# Designing a minibinder against NADH-quinone oxidoreductase subunit C

Our target is subunit C of NADH-quinone oxidoreductase from Chloroflexota.

Target sequence: MTTVTSGSALAQAIQGSFPTAVTEVYSTAVVLDASAIVGVCGYLKDAPDLAFDYLADLTAVDYIDYFEVVYQLLSMGRNASATLKVRCQGRKALAVPSVTGVWHAANFLEREVYDLFGIDFPGHPDLRRIMLFEGFPGHPLRKDFLEFDHRTIAAAAQERE

Starting binder, 63 residues: EEKDLDFLFENGEISFELYMFLLFRRMIRKEKYETDHFDDEDFERVVKILEYIYEYYIQYMSS

Predicted complex (target, then binder):
């Protein structure tokens, strides 16, 4: 049975070392400023009393006005889970610093998000499509993908800004 | 070196049918992590996206 780390406990753990990183707190998750994601992830992994040594999943949500990258972390030794979120406003120039430097598991997961949602991960060693071929027009899990079925994604992105 | 799903299909290592099935599973998995928001409409949306991708590949990339 895995213990869910509450958003408030997670915020307390983070705010001592990263006083401006947490922008929102939910019951089972925290939202972080994108600039803090790598540092906070490294801290959550390496601090002995936290030891979130396993990236169980990394995905994204298209909320139309913004995108949200979601990180599901586990501490195998403490049998505990944590959820982190980073928001990207708008529909253009979406970028969140890569956490491949923290967990190797992030490599393919970030490529899947890049492929399906069109979110860039600066610092990723080889960011390219993994599911669809490179020339495929658009990012299929964007909520407006079917509205612009034969048009470039650039046109769709401009209409949503 | 890991083999990408796209690479496996393009090099003939998996059939088009298996490729589409694996793509479907992956897309559903990504959407299901939003279970607060994942309902029958979301599932139907993913199915329509896959039909679009299937049609696109049949007309422009399958040869």
């Amino acid at each position: 049975m895995t213990t869910v780390t509450s958003g408030s406990a997670l915020a307390q753990a983070i705010q001592g070392s990263f006083p401006t990183a947490v922008t929102e707190v939910y019951s089972t998750a925290v939202v972080l400023d994108a600039s803090a994601i790598v540092g906070v992830c490294g801290y959550l992994k390496d601090a002995p009393d936290l030891a979130f040594d396993y990236l169980a999943d990394l995905t994204a949500v298209d909320y139309i006005d913004y995108f949200e990258v979601v990180y599901q972390l586990l501490s195998m030794g403490r049998n505990a889970s944590a959820t982190l979120k980073v928001r990207c406003q708008g529909r253009k120039a979406l970028a969140v610093p890569s956490v491949t430097g923290v967990w190797h598991a992030a490599n393919f997961l970030e490529r899947e998000v890049y492929d399906l949602f069109g979110i860039d991960f600066p610092g990723h060693p080889d960011l390219r499509r993994i599911m669809l071929f490179e020339g495929f027009p658009g990012h299929p899990l964007r909520k407006d993908f079917l509205e612009f079925d034969h048009r470039t994604i650039a046109a769709a992105a401009q209409e949503r800004e | 070196e890991e083999k990408d799903l796209d690479f496996l299909f393009e090099n003939g290592e998996i059939s088009f049918e298996l490729y589409m099935f694996l793509l479907f599973r992956r897309m559903i998995r990504k959407e299901k992590y939003e279970t607060d928001h994942f309902d029958d409409e979301d599932f139907e949306r993913v199915v329509k996206i896959l039909e679009y991708i299937y049609e696109y590949y049949i007309q422009y990339m399958s040869s």

The target's site combines a strand carrying D57 and T59, a helix bearing E112, and loops rich in hydrophobic residues, including I130 to F133 and P140. Every structure and binding effect here is computed from a model's assessment of the interface, not measured. Each round changes the current lead, initially our starting binder.

## Round 1: Y57->L

We begin with Y57->L. This third-helix tyrosine packs against target L132, F133 and F136 and hydrogen-bonds to the F133 backbone. Predicted binding drops sharply against the current lead. Leucine keeps only the F133 packing, suggesting that tyrosine's ring and hydroxyl both matter.

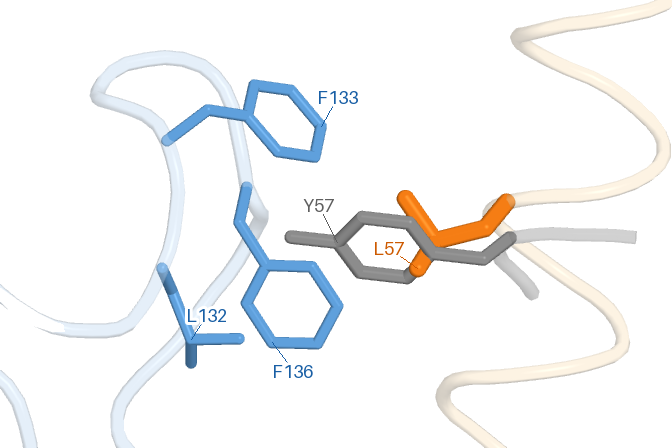
Y57->L beside target L132, F133 and F136, with the old side chain gray, the new one orange and target residues blue. Each close-up shows one of several predicted models, with close polar atoms joined by dashes; the text follows the consensus of the predictions, so the two can differ.

## Round 2: M27->I, K30->I, E31->Y

In the second helix, M27 rests on target L116 and L141, and E31 grazes L141 and K143. K30 salt-bridges to target E112 and hydrogen-bonds with L58 and T59. Together, these changes compromise predicted affinity. I30 meets target F117 and L141, while I27 and Y31 only brush L141. Losing lysine's polar bonds may contribute.

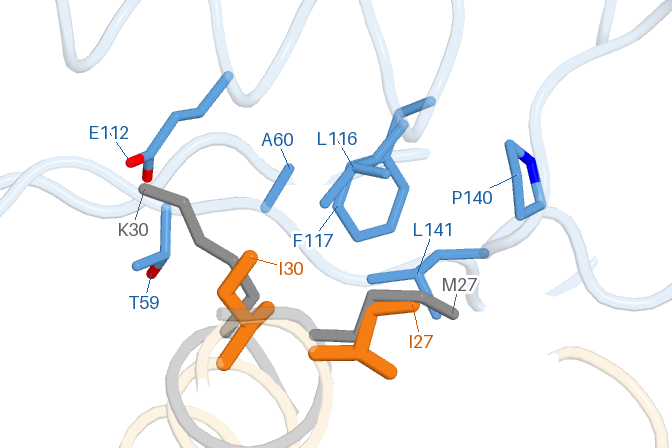
K30->I and M27->I among target T59, E112, L116, F117 and L141.

## Round 3: E55->M

E55, in the third helix, makes no lasting contact with the target. With methionine, the modelled association is weaker than in the current lead. M55 makes none either, so contacts don't explain this.

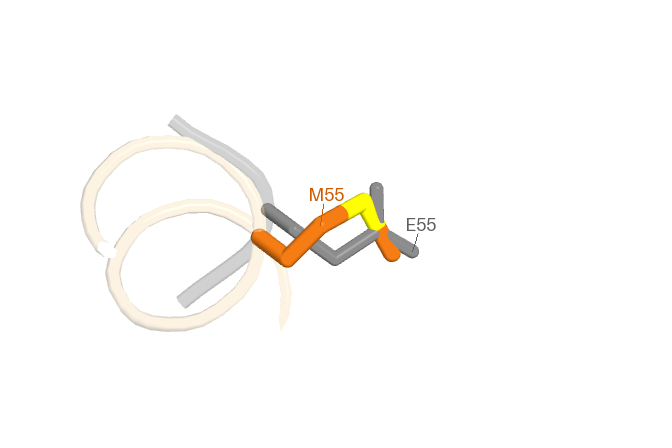
E55->M, with no target residue near enough to draw.

## Round 4: Y19->V

Y19 reaches from the second helix to hydrogen-bond with target M131's backbone. The variant is expected to lose much affinity. Valine hardly reaches M131 and has no hydroxyl, so we have probably removed an anchor.

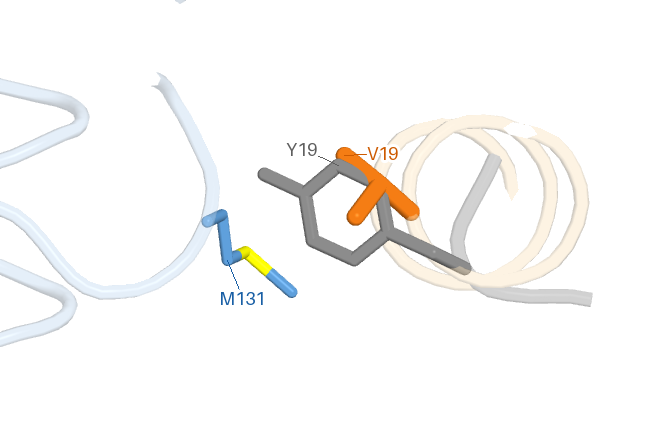
Y19->V near target M131, with the old binder overlaid on the new pose.

## Round 5: E2->P, D4->T, Y33->V

In the opening loop, E2 grazes target F108, while D4 salt-bridges to R111 and R128 and touches I130. Second-helix Y33 lies on target D57 and T59. The predicted verdict is roughly neutral, and we keep the current lead. P2 and T4 now contact target F108, and V33 retains T59. New packing perhaps offsets the lost salt bridges.

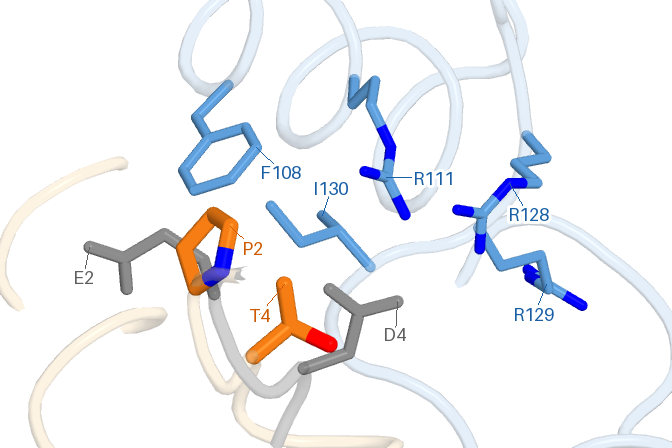
D4->T and E2->P beside target F108, R111, R128 and I130.

## Round 6: R26->H, E31->F, R45->Y

R26 salt-bridges to target E112 and touches M131, and E31 skims L141 and K143. Third-helix R45 sits against the target's similarly charged K143. Make these changes, and predicted recognition deteriorates. Y45 hydrogen-bonds to target K143's backbone and meets L146, but F31 makes no lasting contact and H26 loses E112. That missing salt bridge may outweigh the gains.

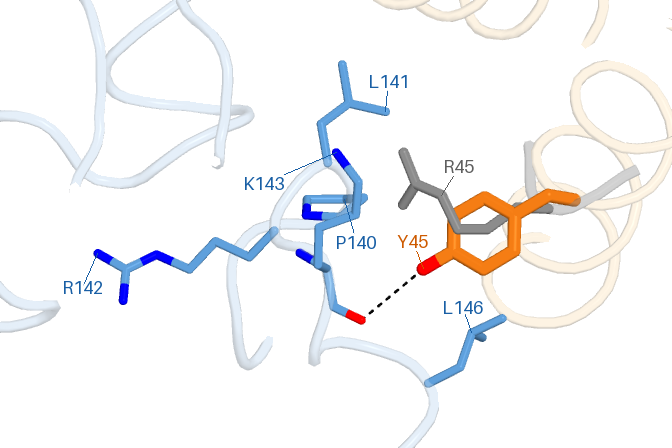
R45->Y beside target R142, K143 and L146.

## Round 7: R29->K, K30->R, M61->V

R29 pairs with target D57, K30 bonds with target L58, T59 and E112, and third-helix M61 has no stable partner. Computed binding falls steeply. R30 bridges target D57 and E112, and the binder's V61 touches F133, but K29 disengages. The binder's Y57 also loses its hydrogen bond, a possible cause, though we can't single out one change.

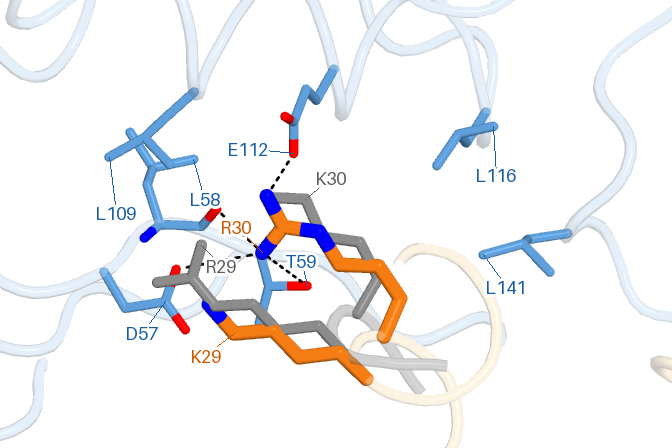
K30->R and R29->K near target D57, L58, T59 and E112.

## Round 8: E13->Y, E31->D, Y57->W

Loop residue E13 has no regular contact, E31 grazes target L141 and K143, and Y57 engages target L132, F133 and F136. This combination severely compromises predicted affinity. The model cannot place the binder confidently, leaving no contacts to interpret.

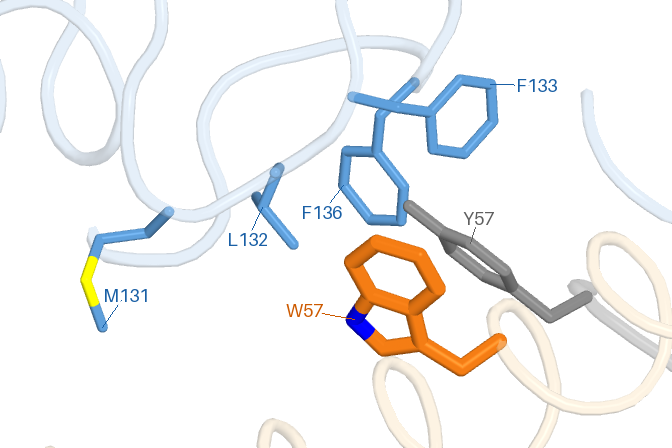
Y57->W near target L132, F133 and F136.

## Round 9: E2->I, Y33->S, I49->W

E2 brushes target F108, and Y33 covers target D57 and T59. Third-helix I49 nestles against target P140, F145 and L146. The modelled association is far weaker, with no reliable docking. Tryptophan might overcrowd its patch, but the other changes could contribute.

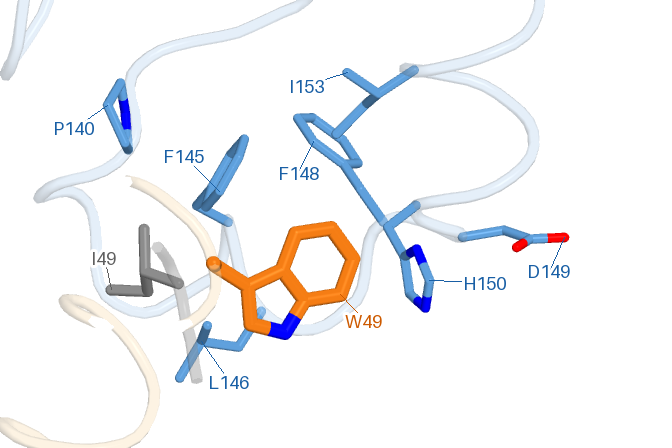
I49->W beside target P140, F145 and L146.

## Round 10: E34->L, R45->D, M61->L

Second-helix E34 touches target V61, R45 adjoins target K143, and M61 has no settled contact. This variant is predicted to lose much affinity, and its placement is uncertain. An acid near K143 sounds attractive, but that does not rescue this combination.

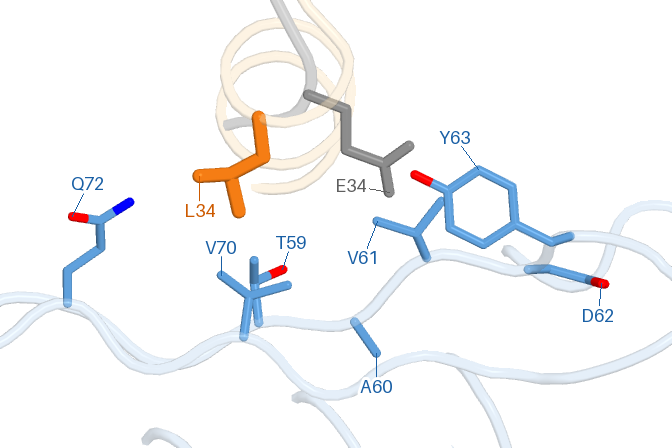
E34->L near target T59, V61 and Y63.

## Round 11: R45->P

Now we change only R45, the neighbor of target K143. The computed result is a major setback, without a trustworthy binding geometry. Proline may distort the third helix, although contacts can't confirm that.

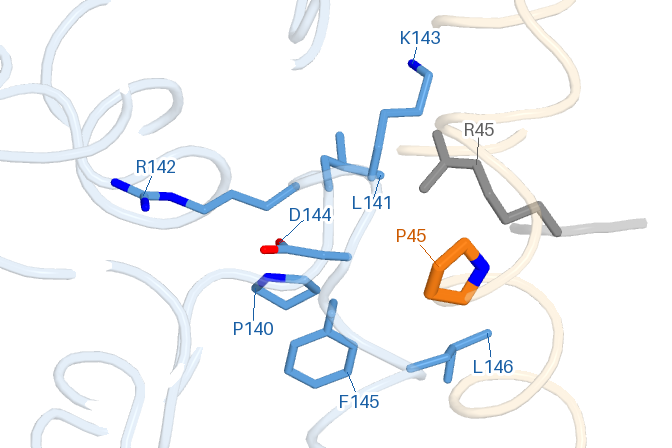
R45->P near target R142 and K143, with the variant overlaid on the earlier design's pose.

## Round 12: Y57->W

Here Y57, with its aromatic packing and hydrogen bond to target F133, changes alone. With tryptophan, recognition is expected to deteriorate. W57 keeps only the F133 packing, as leucine did, so tyrosine's particular shape and hydroxyl seem important. The milder loss suggests that round 8's other changes added to its decline.

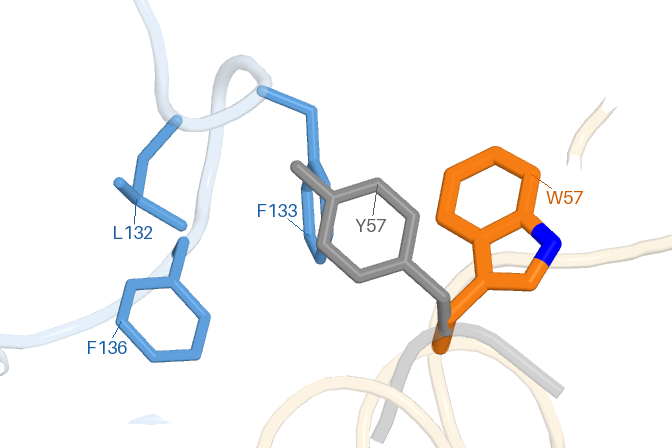
Y57->W beside target L132, F133 and F136.

## Round 13: I53->V

Third-helix I53 fits against target L132, F136 and P140. Shorten it to valine, and predicted binding falls heavily. V53 no longer reaches P140, and the binder's Y57 loses target L132. One missing carbon apparently loosens this hydrophobic cluster.

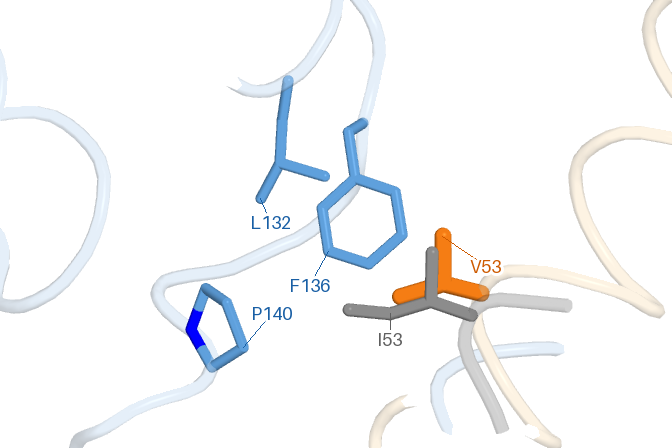
I53->V among target L132, F136 and P140.

## Round 14: E31->K

E31 only skims target L141 and K143. Lysine here badly compromises computed affinity, and no dependable arrangement emerges. Repulsion from K143 is plausible, though charge can't be everything: every variant replacing E31 has fared worse, even the combination with aspartate.

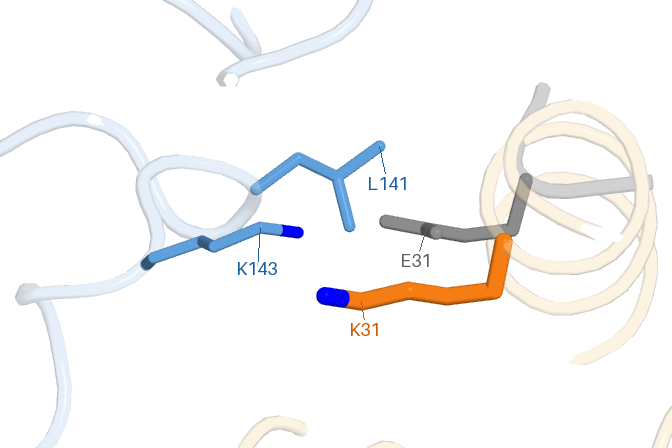
E31->K near target L141 and K143.

## Round 15: I49->K

We return to I49, lying against target P140, F145 and L146. With lysine, the predicted association is much weaker. K49 keeps those neighbors and hydrogen-bonds to P140's backbone, but the binder shifts and its I53 loses target L132. Taken with round 9, this suggests the patch prefers a compact, uncharged side chain.

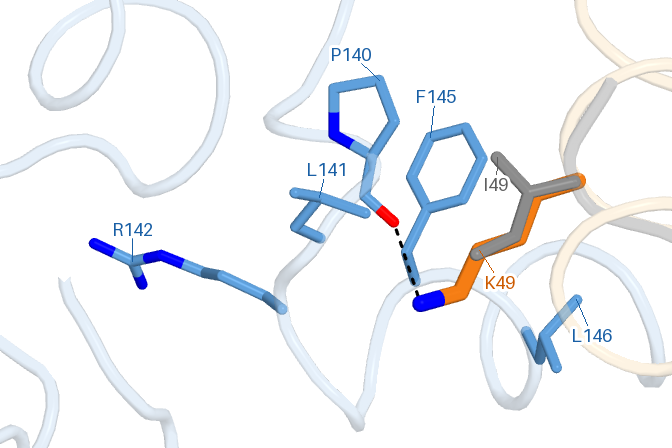
I49->K against target P140, F145 and L146.

## Round 16: E34->A

E34 rests against the target's V61. The alanine variant is predicted to gain affinity, and it becomes the current lead. A34 still touches V61, so contacts don't explain the gain. Perhaps a small neutral residue sits better beside valine; the larger leucine appeared only with other changes.

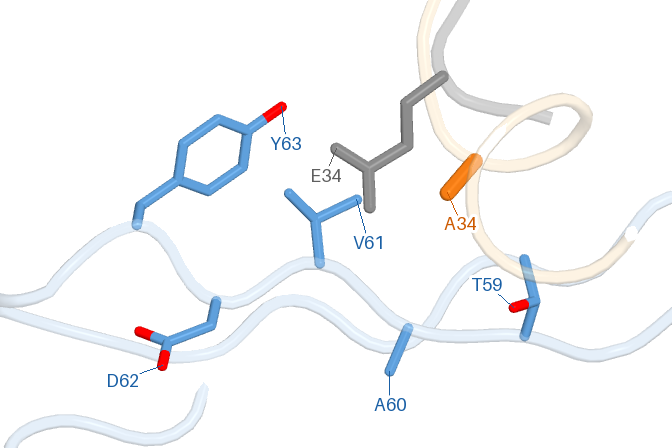
E34->A near target T59, A60 and V61.

## Round 17: D6->N, Y33->V, K48->E

First-helix D6 forms a backbone-to-backbone hydrogen bond with target I130 and touches L132 and F133. In the current lead, Y33 only grazes target D57, T59 and Q72, and third-helix K48 brushes L146. The predicted verdict is an improvement, and we carry all three forward.

N6 keeps its predecessor's contacts and adds target M131, V33 packs against all three of its neighbors, and E48 still just brushes L146. The binder's R45 gains hydrogen bonds to the backbone of target L141 and R142. Closer seating may explain the gain, but no single change can claim it.

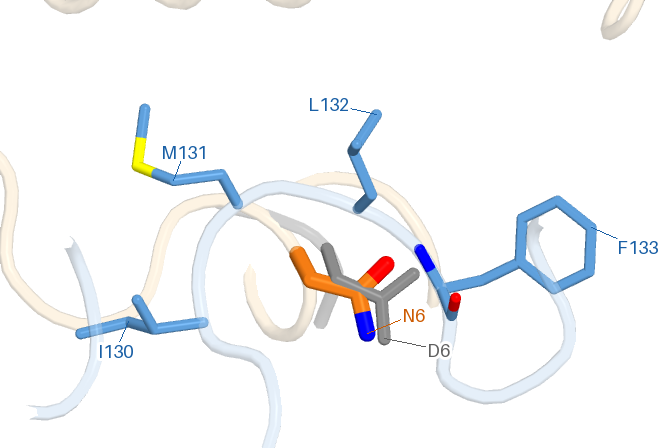
D6->N alongside target I130, M131, L132 and F133.

## What this target wants

Our best design carries D6->N, Y33->V, E34->A and K48->E. Its modelled interface is confident, and its predicted binding is far better than at the start.

Final sequence: EEKDLNFLFENGEISFELYMFLLFRRMIRKEKVATDHFDDEDFERVVEILEYIYEYYIQYMSS

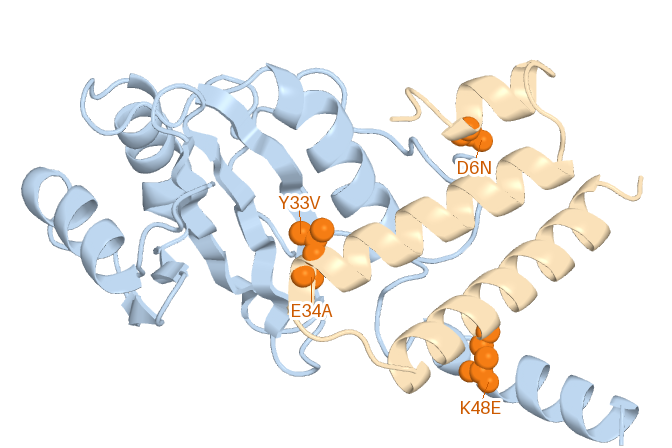
The final complex, target pale blue and binder pale orange, with side chains that differ from the start as orange spheres.

The predictions favor a closely fitted hydrophobic face on the binder's third helix: isoleucines at 49 and 53 around target P140, and tyrosine at 57 bonding to target F133's backbone. Binder Y52 and Y56 extend this face, though neither was varied. Tyrosine is also favored at binder position 19, for its bond to target M131.

They favor keeping the binder's R26, R29 and K30 opposite target E112 and D57, although these changed only in combinations. Near the target's strand they prefer alanine at binder position 34 and accommodate valine at 33. The binder's D4 and N6 hold the region around target I130, though round 5 suggests D4's salt bridges can be traded for packing.

Finally, the predictions argue against shrinking the binder's Y19 or I53, replacing Y57, or putting lysine at 31 or 49 or proline at 45. Even residues with little or no contact, such as binder E31 and E55, can be costly to replace.